# Changing a nanobody against a putative gamma-glutamylcyclotransferase from Ogataea

A phenylalanine on one of the target's helices lies at the centre of this site, where the CDR1 and CDR2 loops of the starting nanobody meet it. Valines, glutamates and tyrosine-bearing loops surround it. The target is a putative gamma-glutamylcyclotransferase from Ogataea, possibly just one domain of it. All structures and binding outcomes here come from computation, and none has been measured.

Target sequence: MDGLSLFCYGPTVSPDVVFEVLDTDPDSSNLHIYKARLPDHKQVAVRNASYSAVIPHQGDYVDGLLVDGLSDQDLRHMDYFEGYEFASVPVKVQLLDPIDIRHGDHDGRTEINNTTFKAGLCYIWNDSYDRLEL

Starting nanobody: EVQLVESGGGLVQPGGSLRLSCAASGSTSRILSSAWYRQAPGKGRELVAGITYAGRTNYADSVKGRFTISRDNAKNTLYLQMNSLRPEDTAVYYCAFSRRYSVDDIDSAYWGQGTLVTVSS

Numbering runs sequentially along each chain and follows no antibody scheme. Each candidate makes one change to the incumbent, the best design up to that point.

## A54H

The first candidate puts histidine in place of CDR2 residue A54, whose backbone hydrogen-bonds to target E20. The change is predicted to be severely damaging. No reliable binding arrangement emerges, perhaps because an imidazole ring needs more room than this spot beside the target helix offers.

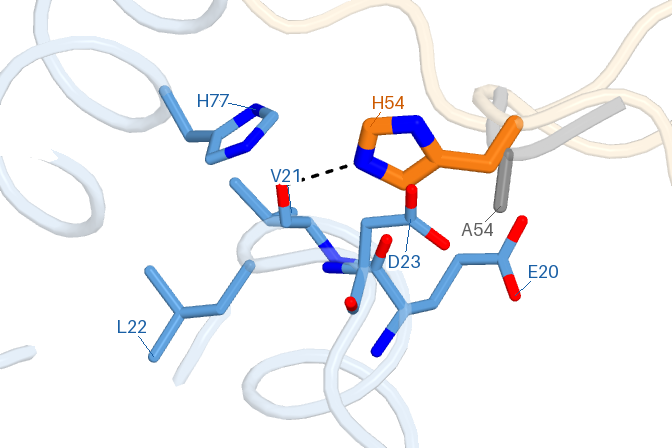
A54H near target E20, V21 and D23, with the old side chain gray, the new one orange and target residues blue. Here and below, any dashes link polar atoms that lie close in one sampled model; the text counts only contacts that most of the models share.

## Y110T

Y110, in CDR3, only grazes target S50 and here becomes threonine. This candidate outperforms the starting design in silico and becomes the incumbent.

T110 has no lasting contact with the target. Binder R99, however, gains a hydrogen bond to S50, while binder R30 loses its contact with target P11. Removing the ring may let R99 settle against the S50 loop, which would make the benefit indirect.

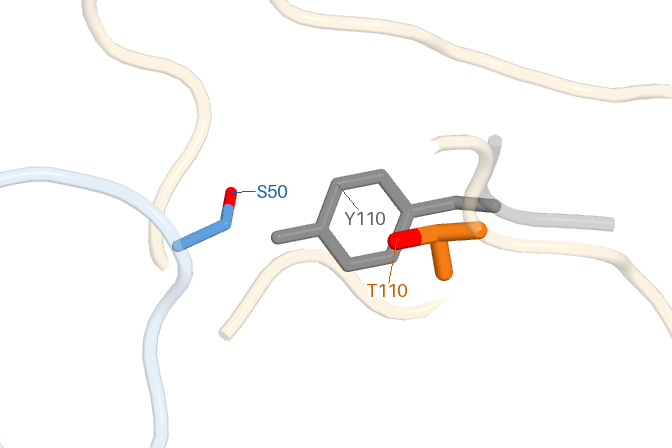
Y110T beside target S50.

## R30K

Lysine replaces R30, a CDR1 residue with an extensive network on the target. The arginine hydrogen-bonds to Y9 and the backbone of S52, lies against Y9, F81 and F86, and forms a salt bridge with E82. Its backbone also hydrogen-bonds to that of F81.

The candidate underperforms badly in silico. K30 keeps the salt bridge and the F81 and F86 contacts and picks up Y51, but lets go of Y9 and S52. Binder N73 also loses a backbone hydrogen bond to target Y80. Charge alone seems insufficient: arginine's flat guanidinium can donate hydrogen bonds in a spread that lysine cannot match.

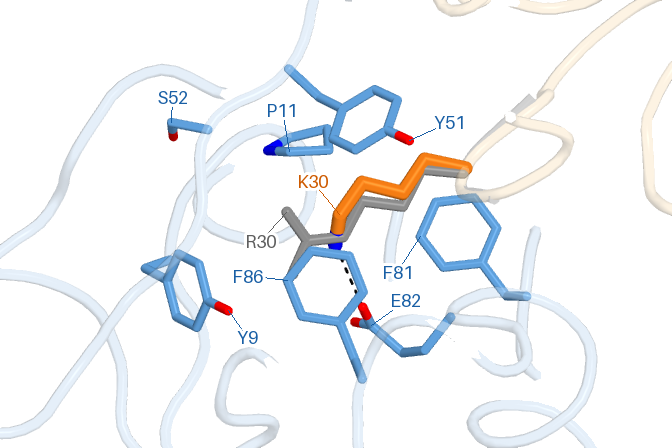
R30K among target Y9, Y51, S52, F81, E82 and F86.

## I31T

Next along CDR1, I31 brushes target F81 and is changed to threonine. The predicted effect is damaging.

T31 is just as marginal to the interface. Binder R30 gains packing against target E82, and binder R99 loses its hydrogen bond to target S50. These shifts offer no clear explanation, though isoleucine may help support the loop's shape.

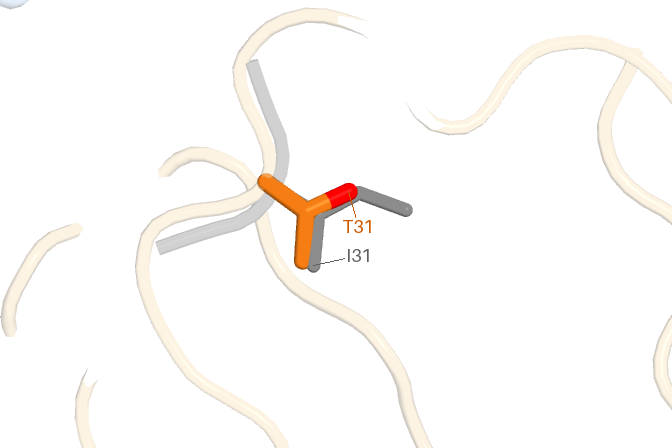
I31T, with no target residue near enough to be drawn.

## R99N

CDR3 residue R99 hydrogen-bonds to target S50 and rests against Y51. With asparagine in its place, the design underperforms the incumbent in silico.

N99 touches S50 and hydrogen-bonds to its backbone, but does not reach Y51. New contacts from binder E1 to target N48 and from binder R30 to target E82 do not compensate. A long side chain that can lie along the tyrosine ring probably suits this position better.

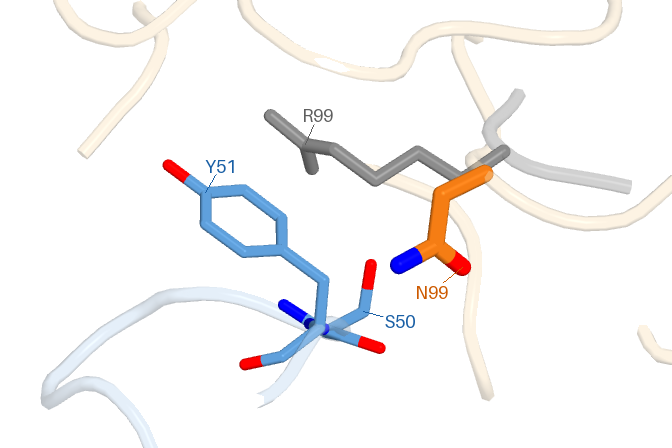
R99N with target S50 and Y51.

## R30F

This candidate swaps in phenylalanine for R30, which bridges to target E82, hydrogen-bonds to Y9 and S52, and contacts F81 and F86. Heavy damage is predicted, and the nanobody cannot be placed with confidence. Although the surroundings are aromatic, a phenyl ring supplies neither charge nor hydrogen bond donors, which likely leaves E82 without a partner.

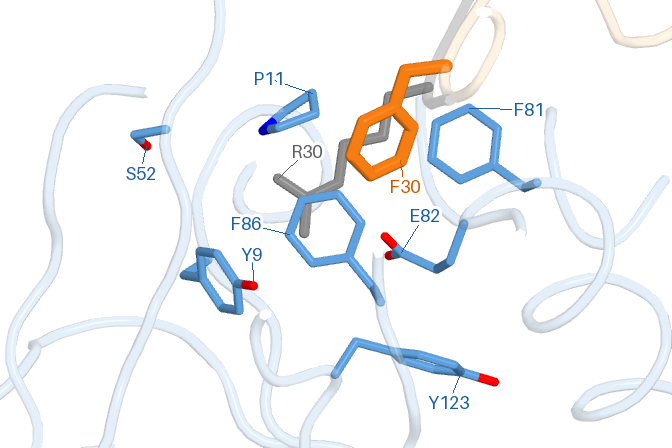
R30F laid onto the earlier design's pose, among target Y9, S52, F81, E82 and F86.

## L32K

L32 of CDR1 nestles against target V17 and F81, and lysine is tried there. In silico, the result underperforms by a wide margin, with no dependable binding geometry. Burying a charged amine against these nonpolar side chains would plausibly cost water contacts that the patch cannot replace.

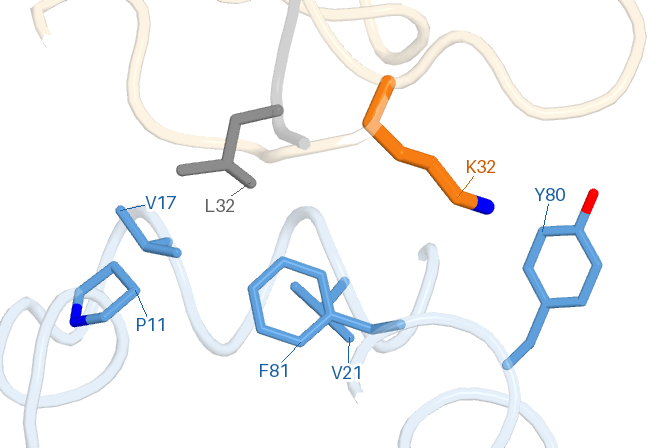
L32K near target P11, V17, V21 and F81.

## S27W

Tryptophan takes the place of S27, a CDR1 serine that hydrogen-bonds to target Y51, E85 and R131. This is predicted to be highly damaging, and the complex has no well-defined arrangement. The indole probably crowds a polar niche that a small hydroxyl fits.

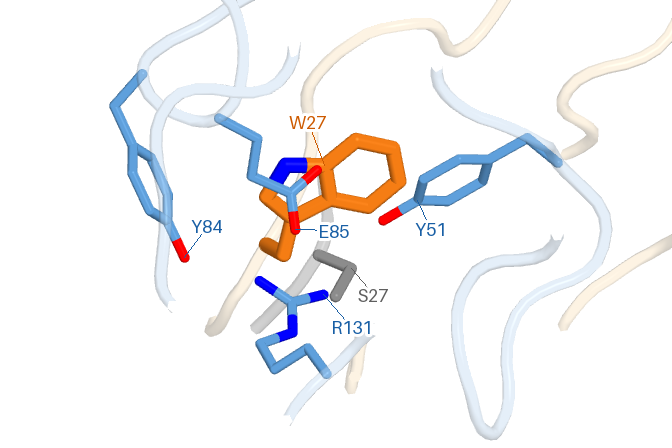
S27W among target Y51, Y84, E85 and R131.

## Y53S

In CDR2, Y53 lies across target E20, V21 and F81, with its backbone hydrogen-bonded to E20. Shortening it to serine gives a candidate that greatly underperforms in silico.

No trustworthy pose is found. Serine could in principle keep the backbone bond, so the likelier loss is the ring that spans the two target helices.

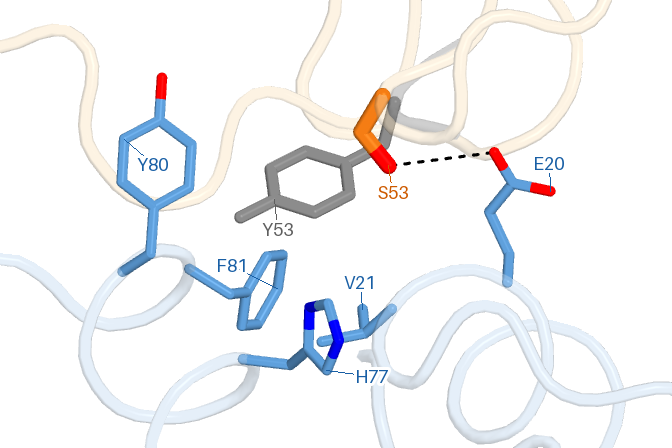
Y53S with target E20, V21, Y80 and F81.

## Y101L

CDR3 residue Y101 touches and hydrogen-bonds to target E20, and here becomes leucine. The change is predicted to be advantageous, and it joins Y110T in the incumbent.

L101 gives up the hydrogen bond but fits against D16, V17 and E20. Binder E1 also gains hydrogen bonds to the backbones of target N48 and S50. A branched nonpolar side chain appears to match this helix face, covering the valine and the carbon portions of the acidic residues. The lost bond may matter little because CDR2 also engages E20.

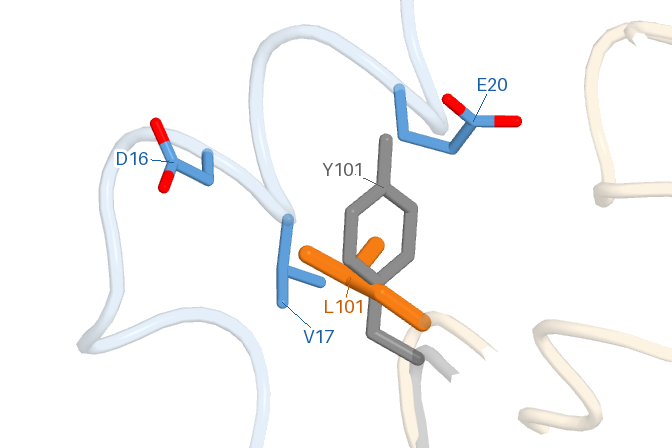
Y101L against target D16, V17 and E20.

## L101A

Alanine now replaces the leucine that covers target D16, V17 and E20. The candidate underperforms sharply in silico. A101 keeps no consistent contact with the target, which suggests that the position needs enough length to reach the helix.

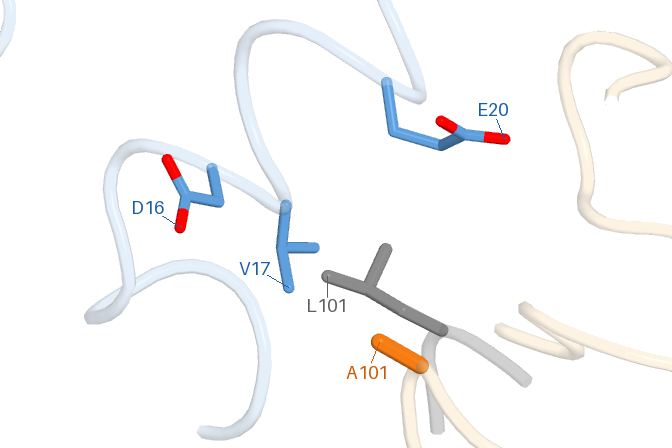
L101A opposite target D16, V17 and E20.

## R30N

Here R30 becomes asparagine. In the incumbent it contacts target Y9, P11, S52, F81, E82 and F86. The prediction is strongly damaging.

The nanobody adopts a different pose, in which N30 only skims the target's I101. A short, neutral amide presumably cannot reproduce arginine's reach or its salt bridge, so the original docking is no longer favored.

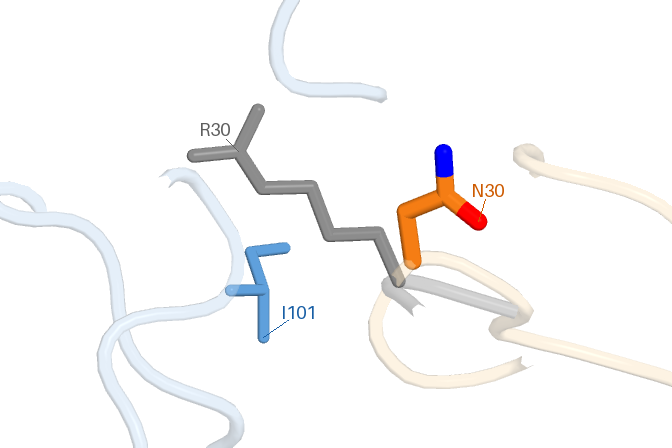
R30N near target I101, with the old binder laid onto the new pose.

## L101N

Binder L101, seated against target D16, V17 and E20, is exchanged for the similarly sized asparagine. This underperforms in silico, though less severely than alanine.

N101 makes only glancing contact with the same residues. Size seems to provide part of leucine's benefit and nonpolar character the rest.

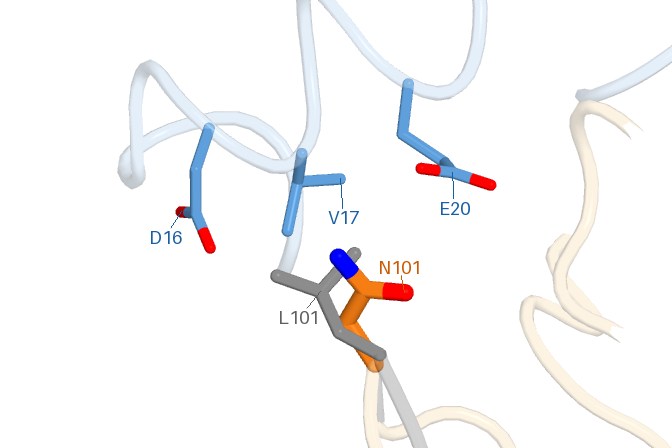
L101N beside target D16, V17 and E20.

## S29F

S29 in CDR1 hydrogen-bonds to target E85 and the backbone of E82. With phenylalanine there, the candidate outperforms the incumbent in silico and replaces it, retaining Y110T/Y101L.

F29 loses those bonds and lies against target G83 and Y84. Binder A54 gains contact with target E20, while binder S27 loses packing with target Y51 and its bond to R131, and binder E1 loses its bond to target N48. Glycine leaves the loop backbone open to a flat ring, and this packing may be worth more than hydrogen bonds that compete with water.

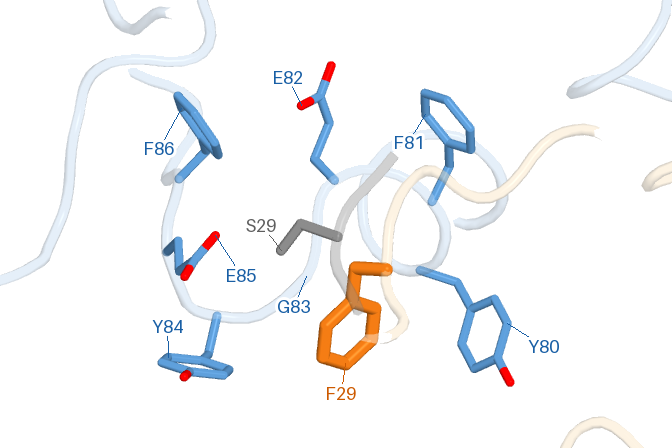
S29F by target E82, G83, Y84 and E85.

## L32H

Histidine is tried at L32, the leucine wedged against target V17 and F81. The change is predicted to be very damaging and yields no credible docking. As lysine did, it brings polar nitrogen to a greasy patch, and its rigid ring may also fit poorly.

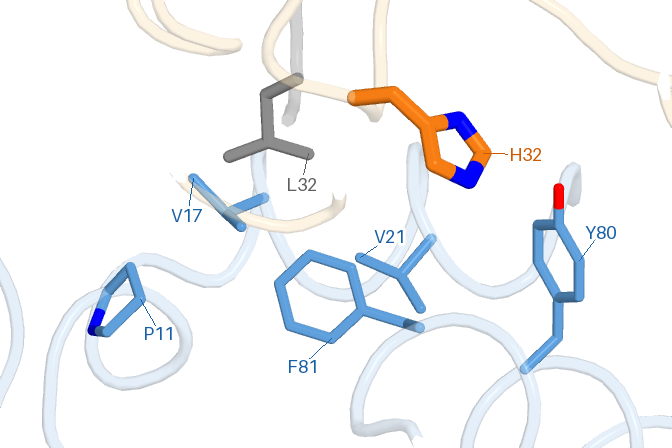
L32H near target P11, V17, V21 and F81.

## I106L

I106 in CDR3 has no persistent target contact and is changed to its isomer, leucine. The candidate underperforms the incumbent drastically in silico.

L106 also stays clear of the target, yet contacts from binder R30 to target P11 and from binder A54 to target D23 disappear. These losses hardly account for so large an effect. Altered branching might disturb the conformation of CDR3.

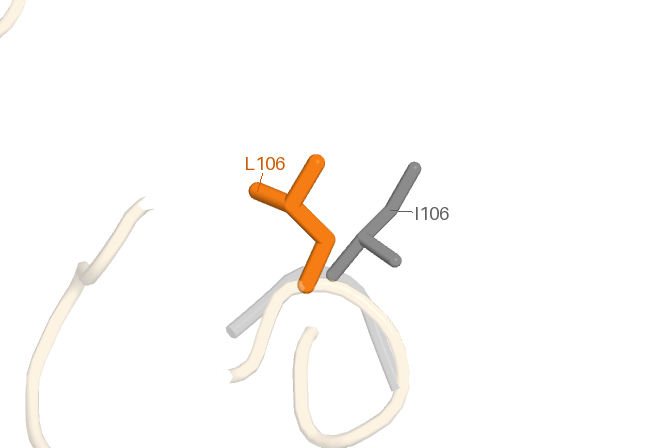
I106L with the old binder laid onto the new pose and no target residue close enough to draw.

## The resulting design

The best design overall carries S29F/Y101L/Y110T. It far outperforms the starting nanobody in silico, although its predicted interface is only moderately confident.

Final nanobody: EVQLVESGGGLVQPGGSLRLSCAASGSTFRILSSAWYRQAPGKGRELVAGITYAGRTNYADSVKGRFTISRDNAKNTLYLQMNSLRPEDTAVYYCAFSRRLSVDDIDSATWGQGTLVTVSS

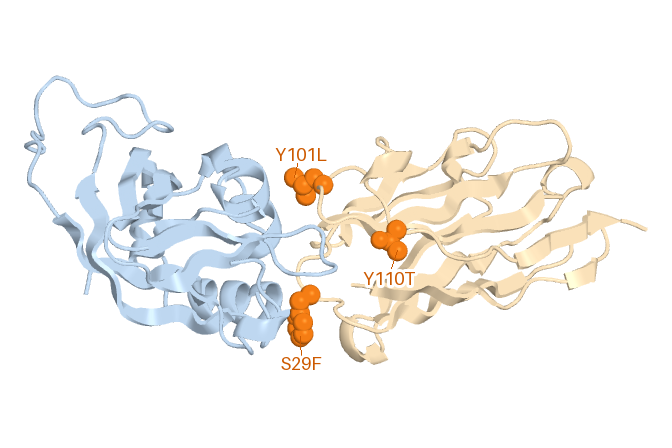
The whole final complex, with the target pale blue, the binder pale orange and the side chains that differ from the start as orange spheres.

## What the target wants from a binder

The predictions favor arginine at binder position 30, paired with target E82 and lying against P11, F81 and F86. Lysine, phenylalanine and asparagine all fall far short. Arginine's earlier bonds to Y9 and S52 are absent from the final model, so their importance is less certain.

Nonpolar coverage is favored nearby: binder L32 on target V17 and F81, Y53 across V21 and F81, L101 along the D16–E20 helix face, and F29 over G83 and Y84. CDR2 supplies polar partners for target E20 through T52, R56 and the backbones of Y53 and A54, with R56 also bridging to D23. The side chains of T52 and R56 remain untested. At binder position 99, arginine's reach to target Y51 is preferred over asparagine.

The models argue against bulky rings at binder positions 27 and 54, polar side chains at 32, truncation at 53, and a small or amide side chain at 101. Positions with little target contact also need care, since the predictions favor threonine over tyrosine at 110 and the original isoleucines at 31 and 106.